The target, a putative toxin from Pseudomonadota, had the sequence: MNRQNGIEFEKQVVAAFEHVGGVKNNIPVTVSVNGISVTTIPDMWGKSVGGMLEVKNVQSLSMSDQLRAQILHAKETGQPLNLVVSPRTSNVSRMLQQEIRETGGNVYRYNPSSNELTNF

The starting design, a 67-residue minibinder, had the sequence: METLEEFEKRIEKVKKKIKSPKEQKKYKEFLKEYKKLKKENKSPVSQKALIIMMGMALFKILKALKQ

Predicted structure:
């Protein structure tokens, strides 16, 4: 049930960004995080322009191995990473927000019921 | 959220930093795509999404200038 809710939110975000160059990504990336290989699949790429966008539908979000790998990939390739969260997300850790901004991205909230996109 | 006006000011600031023909070509390609998408996407939410997506492209251009 929670996995299905994440899939539905992701589809809604993909639909919101498709008209402005967003493309669903299914290609994994692998990076070494403190000597351990981590494989992750960023949710979207900007087809014409590059960059990564990750989608999360959770109540509270903090750093994880998957997000750390995406952030490291973003920094290594010079591509910004943006993070889009849902209306139920009440907390995104300050460390995660700072790391996202260091890639050149930011954290946003998308409300599919109202079709509103705001800064977190 | 950043407005289109604020974003377009950022675009102009990057233009002033471009010096080489290769950089100019990448900047012109960016502008062509931005203008096309801006014309096609006029609702408030799609304009915000546009700024996010094209902001990533502008960041990449700026980062390449610093290397």
């Amino acid at each position: 049930m929670n996995r299905q809710n994440g899939i539905e939110f992701e589809k809604q975000v993909v639909a919101a960004f498709e008209h402005v160059g967003g493309v669903k990504n299914n290609i994994p990336v692998t990076v070494s995080v403190n000597g351990i290989s981590v494989t992750t699949i960023p949710d979207m790429w900007g087809k014409s322009v590059g960059g990564m966008l990750e989608v999360k539908n959770v109540q509270s979000l903090s750093m994880s191995d998957q997000l750390r790998a995406q952030i490291l990939h973003a920094k290594e390739t010079g591509q910004p990473l943006n993070l889009v969260v849902s209306p139920r997300t009440s907390n995104v850790s300050r460390m995660l927000q700072q790391e996202i901004r260091e890639t050149g991205g930011n954290v946003y909230r998308y409300n599919p019921s109202s079709n509103e996109l705001t800064n977190f | 959220m950043e407005t289109l006006e604020e974003f377009e000011k950022r675009i102009e600031k990057v233009k002033k930093k471009i010096k080489s023909p290769k950089e100019q070509k990448k900047y012109k390609e960016f502008l062509k795509e931005y203008k096309k998408l801006k014309k096609e996407n006029k609702s408030p939410v799609s304009q915000k999404a546009l700024i996010i997506m094209m902001g990533m492209a502008l960041f990449k251009i700026l980062k390449a200038l610093k290397q």

The site ran from a target helix bearing F17, H19 and V20, across strands bearing G51, N82, Y108 and L117, to loops around V49 and P80. The binder laid its third helix along this largely nonpolar surface, with support from its second helix, the loop between them and its first residue. All structures and outcomes described here were computed predictions, and none was tested by experiment.

The first variant combined E to Q at position 33 with F to L at position 59, and the calculation disfavored it relative to the starting design, the initial incumbent. Binder E33 had rested against target S48, and F59 against target P80, T103 and G104. The variant could not be placed reliably, and the effects of the two substitutions could not be separated.

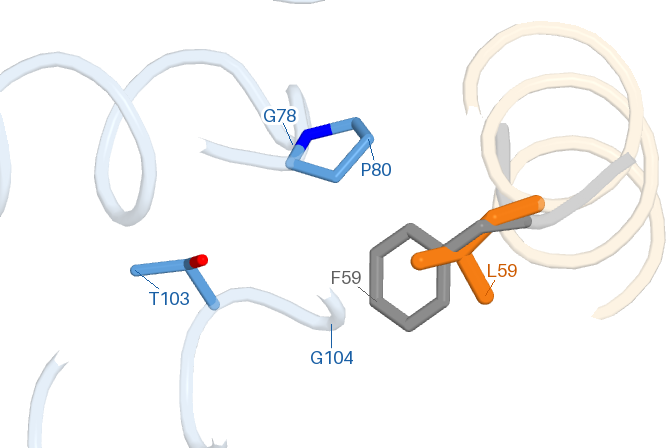
F to L at position 59, with the old side chain gray, the new one orange, and target G78, P80, T103 and G104 blue. The close-ups each come from a single predicted structure, whose polar contacts are dashed; a bond that most other predictions lack is treated as absent in the text.

Pairing M to I at position 53 with F to Y at position 59 made little difference, and the incumbent stayed. Binder I53 kept target F17 and V20 and added G21, while Y59 met the same partners as phenylalanine. Binder K63 lost target G78. Both substitutions preserved the general character of the side chain, which may explain the tolerance.

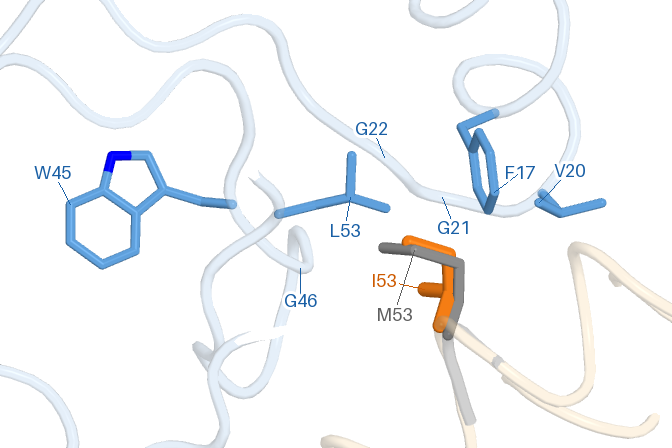
M to I at position 53, beside target F17, V20 and G21.

M to Q at position 53, made alone, was strongly disfavored. Methionine had lain against target F17 and V20, whereas the variant found no dependable binding mode. Glutamine is similar in length, so the likely cost was burying a polar amide against side chains that offered it no hydrogen bonds.

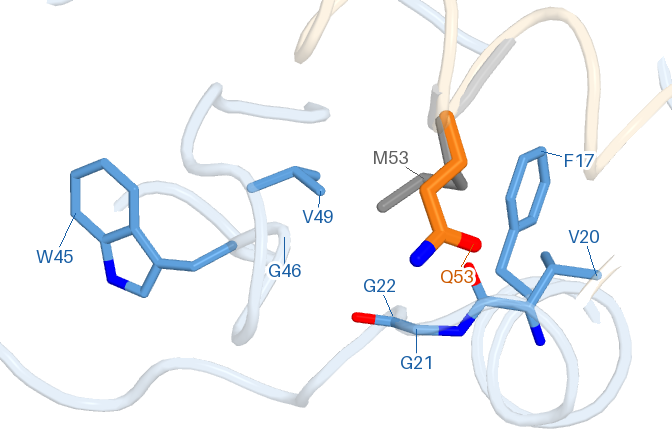
M to Q at position 53, overlaid on the earlier design's pose, near target F17 and V20.

The calculation was indifferent to M to F at position 54. Methionine had contacted target V49, but the ring only grazed target V20, and binder K60 lost target P80. Position 54 appeared to be peripheral, and methionine was retained.

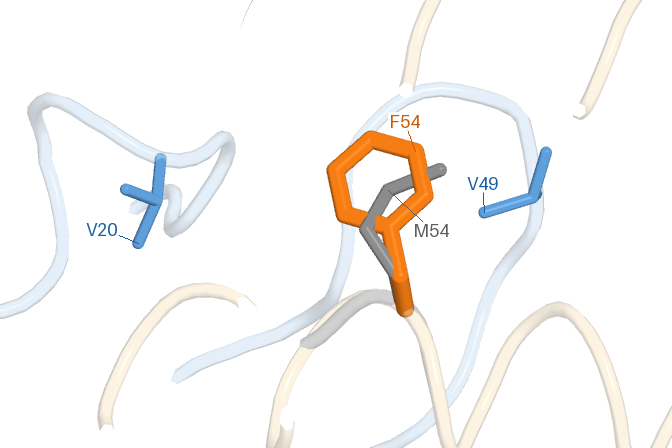
M to F at position 54, with target V20 and V49.

A variant with M to Y at position 1 and F to N at position 59 was heavily disfavored. Binder M1 had covered target Y108, T118 and N119, and F59 the patch around target P80. No credible complex emerged. Exchanging a broad ring for a small amide may have sacrificed nonpolar packing, although the tyrosine could also have been responsible.

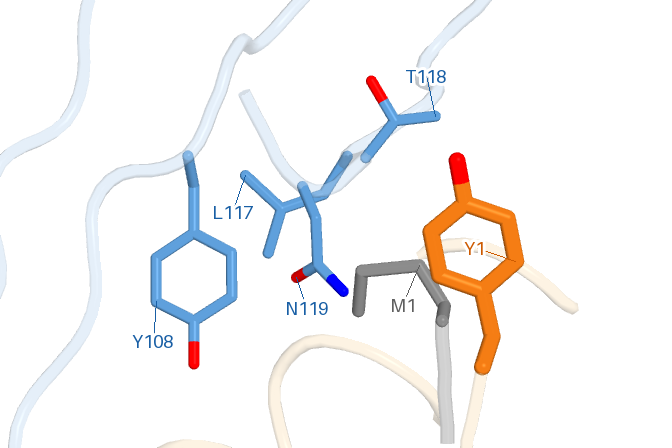
M to Y at position 1, near target Y108, L117, T118 and N119.

E to D at position 33 was neutral and was not kept. The shorter acid only brushed target S48, suggesting that this contact mattered little. Elsewhere, binder M53 gained target G22, binder K60 traded target P80 for V49, and binder N41 lost its packing against target H19.

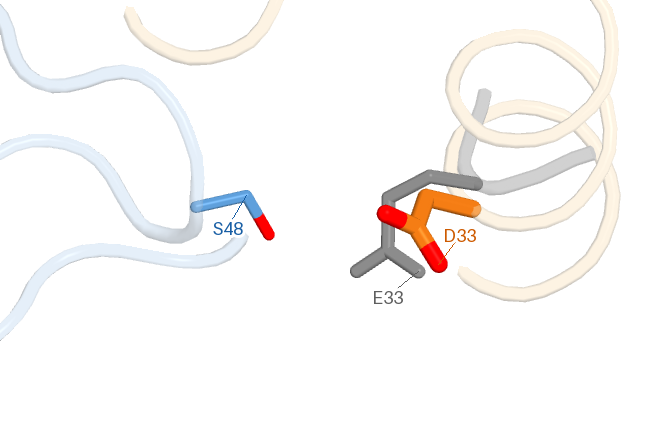
E to D at position 33, beside target S48.

L to I at position 50 was neither favored nor disfavored, leaving the incumbent in place. Both isomers touched target V20. Binder M53 lost that residue, and binder N41 lost both its packing and its hydrogen bond with target H19, at no evident net cost.

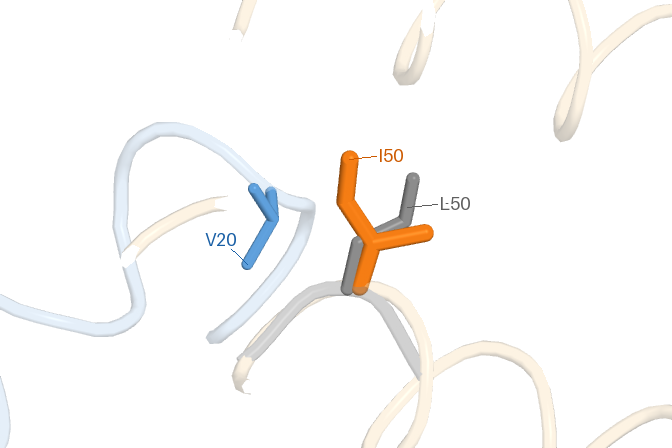
L to I at position 50, beside target V20.

Together, M to N at position 56 and A to I at position 57 came out level with the incumbent and were not carried forward. Binder N56 kept target G51 and P80, added G50 and hydrogen-bonded to N82. Binder I57 kept target V49 and formed a backbone-to-backbone hydrogen bond with it, while binder K60 lost target P80. The new bonds may have offset the loss of methionine's nonpolar surface.

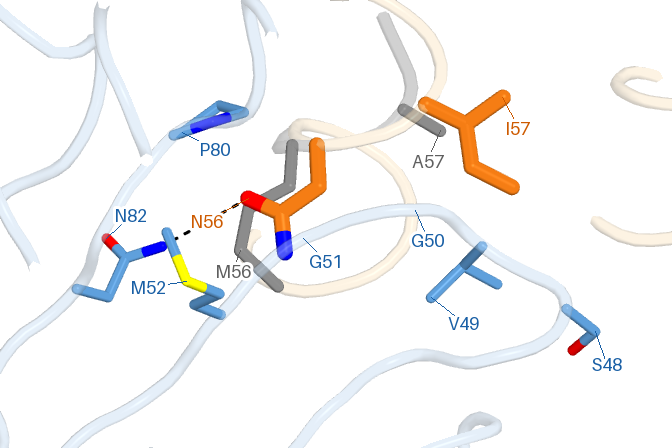
M to N at position 56 and A to I at position 57, among target V49, G50, G51, P80 and N82.

The calculation disfavored V to M at position 45 combined with M to W at position 56. Binder V45 had sat against target N115 and L117, and M56 against target G51, P80 and N82. The variant's placement was uncertain. Both replacements were larger, so crowding at either position was plausible.

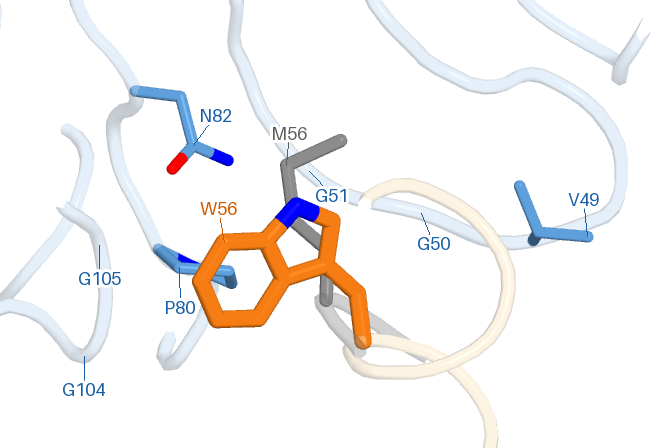
M to W at position 56, near target G51, P80 and N82.

L to V at position 37 was disfavored. Both side chains touched target V20, so the contacts did not explain the result. The shorter valine may have packed less closely, or its beta branching may have suited the binder's second helix poorly.

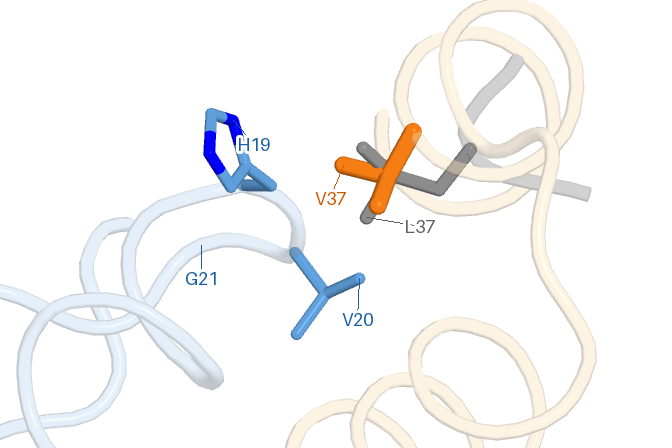
L to V at position 37, with target H19, V20 and G21.

M to L at position 56 was disfavored by the calculation. Leucine held target G51 and P80 but no longer reached N82, and binder K63 lost target G78. Methionine and asparagine had both engaged N82, which suggested that reach or hydrogen bonding counted here alongside hydrophobicity.

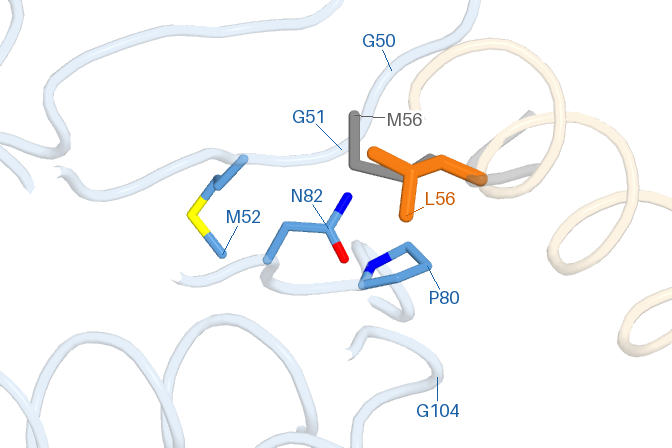
M to L at position 56, among target G51, P80 and N82.

Combining E to L at position 33 with M to Q at position 53 gave a strongly disfavored variant. The original residues had met target S48 and the F17 and V20 patch, respectively, and no reliable arrangement replaced those contacts. The glutamine had been very costly alone, so little could be learned about the leucine.

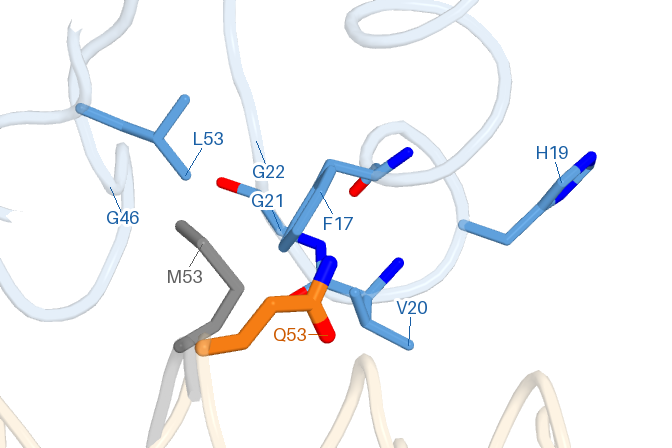
M to Q at position 53, superimposed on the earlier design's pose, with target F17, H19 and V20.

S to L at position 46 with M to I at position 53 was strongly favored, and this variant became the incumbent. Serine had scarcely reached target V20, whereas L46 lay against target H19. Binder I53 kept target F17 and V20 and added G21, G22 and G46, glycines that let a side chain approach the backbone closely.

Elsewhere, binder E33 gained a salt bridge to target K47 and binder M56 reached target M52, while binder A57, F59 and K60 lost target V49, T103 and P80, respectively. Since I53 had brought no gain alongside Y59, the benefit probably came from leucine's added nonpolar surface or from the pair acting together. Neither substitution was tried alone.

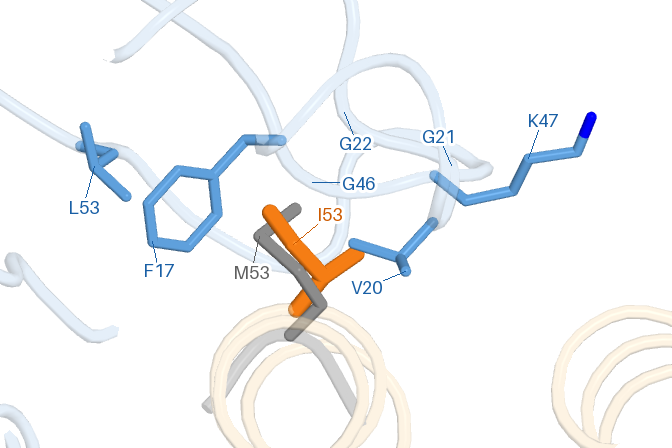
M to I at position 53, among target F17, V20, G21, G22 and G46.

Against this incumbent, V to N at position 45 with I to A at position 53 was sharply disfavored. Binder V45 had touched target N115 and E116, and I53 had covered target F17, V20 and the nearby glycines. The variant had no trustworthy placement. Alanine probably left a gap, though the polar asparagine may have contributed.

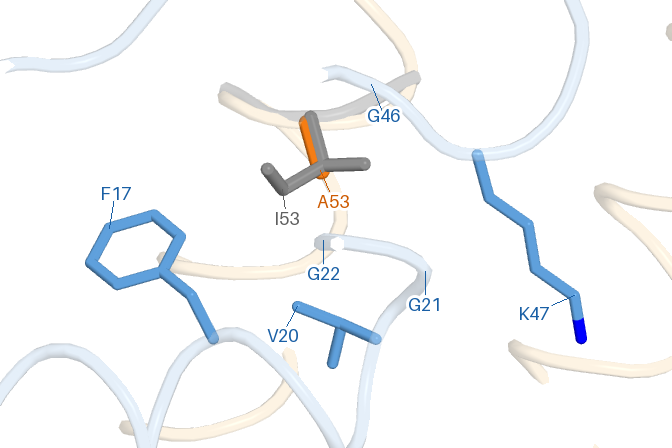
I to A at position 53, near target F17, V20, G21 and G46.

The calculation strongly disfavored N to Y at position 41. From the binder's loop, asparagine had contacted target H19 and V20 and hydrogen-bonded to the H19 backbone. With tyrosine, the complex was no longer well defined. That bond had been lost harmlessly in the position 50 variant, so the ring's bulk or a disturbed loop seemed the likelier cause.

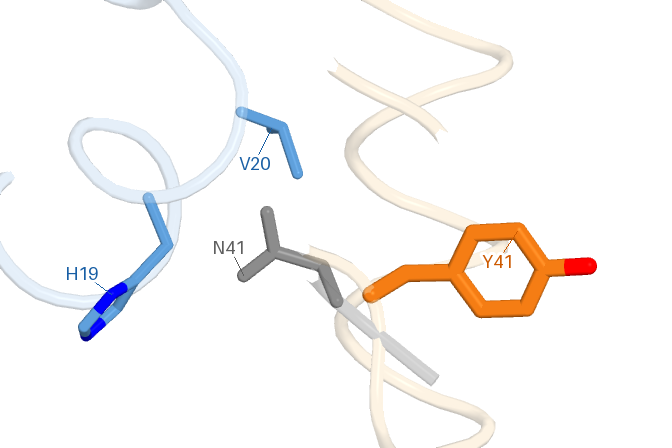
N to Y at position 41, beside target H19 and V20.

K to V at position 60 was favored and joined L46 and I53 in the incumbent. Lysine had by then lain against target G50 and Q79, whereas valine kept Q79 and met target V49. A compact, uncharged side chain plausibly suited that nonpolar neighbor better. The gain came despite the loss of the salt bridge between binder E33 and target K47.

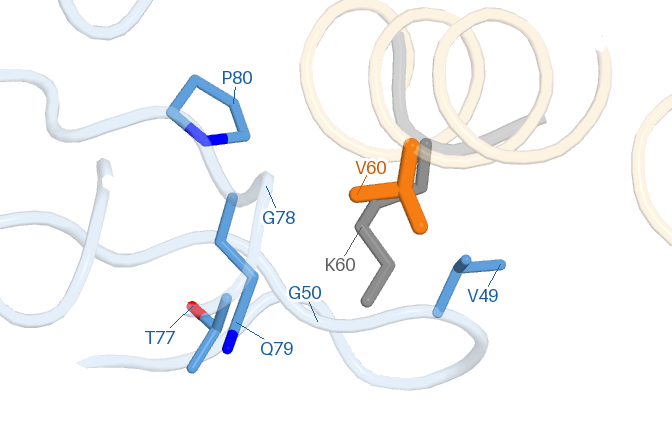
K to V at position 60, among target V49, G50 and Q79.

F to Y at position 59 left the calculated outcome essentially unchanged and was not adopted. Tyrosine kept target P80 and G104, added T103 and hydrogen-bonded to its backbone. The new bond may only have repaid the cost of taking the hydroxyl out of water.

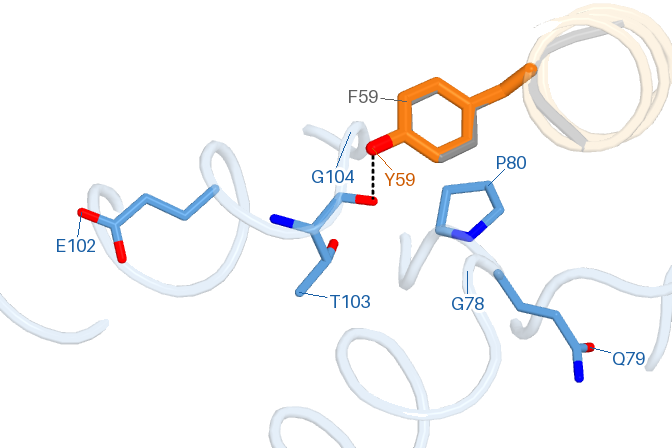
F to Y at position 59, near target P80, T103 and G104.

The best design overall carried S to L at position 46, M to I at position 53 and K to V at position 60. It was strongly favored over the start, and its interface was predicted with confidence. Its sequence was: METLEEFEKRIEKVKKKIKSPKEQKKYKEFLKEYKKLKKENKSPVLQKALIIIMGMALFVILKALKQ

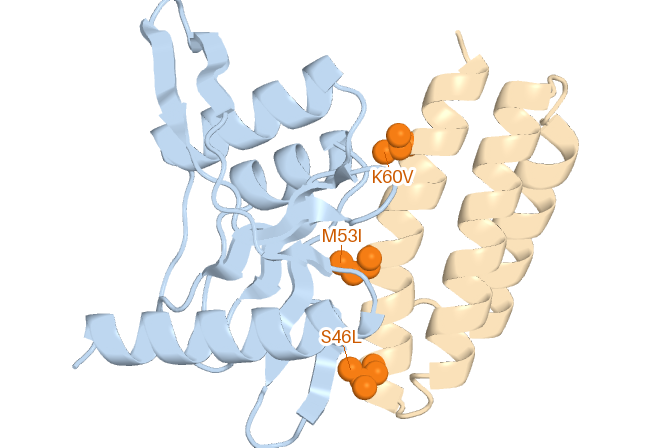
The final complex, with the target pale blue, the binder pale orange and the side chains that differ from the start as orange spheres.

Against this target, the predictions favored a helix with a closely fitted nonpolar face. At its center, binder position 53 called for isoleucine or methionine against target F17 and V20, and did best as isoleucine paired with L46, which lay over target A16 and H19. Valine was preferred to lysine at position 60, and either phenylalanine or tyrosine served at 59. Methionine was preferred to leucine at 56, leucine to valine at 37, and asparagine to tyrosine at 41. Binder A49 and I52 also covered target F17, and binder K48 hydrogen-bonded to the backbone of target L117, but these were never varied.

The clearest things to avoid were a polar amide at position 53 and a bulky ring at 41. Paired substitutions also cast doubt on alanine at 53, nonaromatic residues at 59, tryptophan at 56 and replacements for binder M1 or V45. Variants that added hydrogen bonds only matched the incumbent, while the predicted gains came with aliphatic side chains that extended the nonpolar face.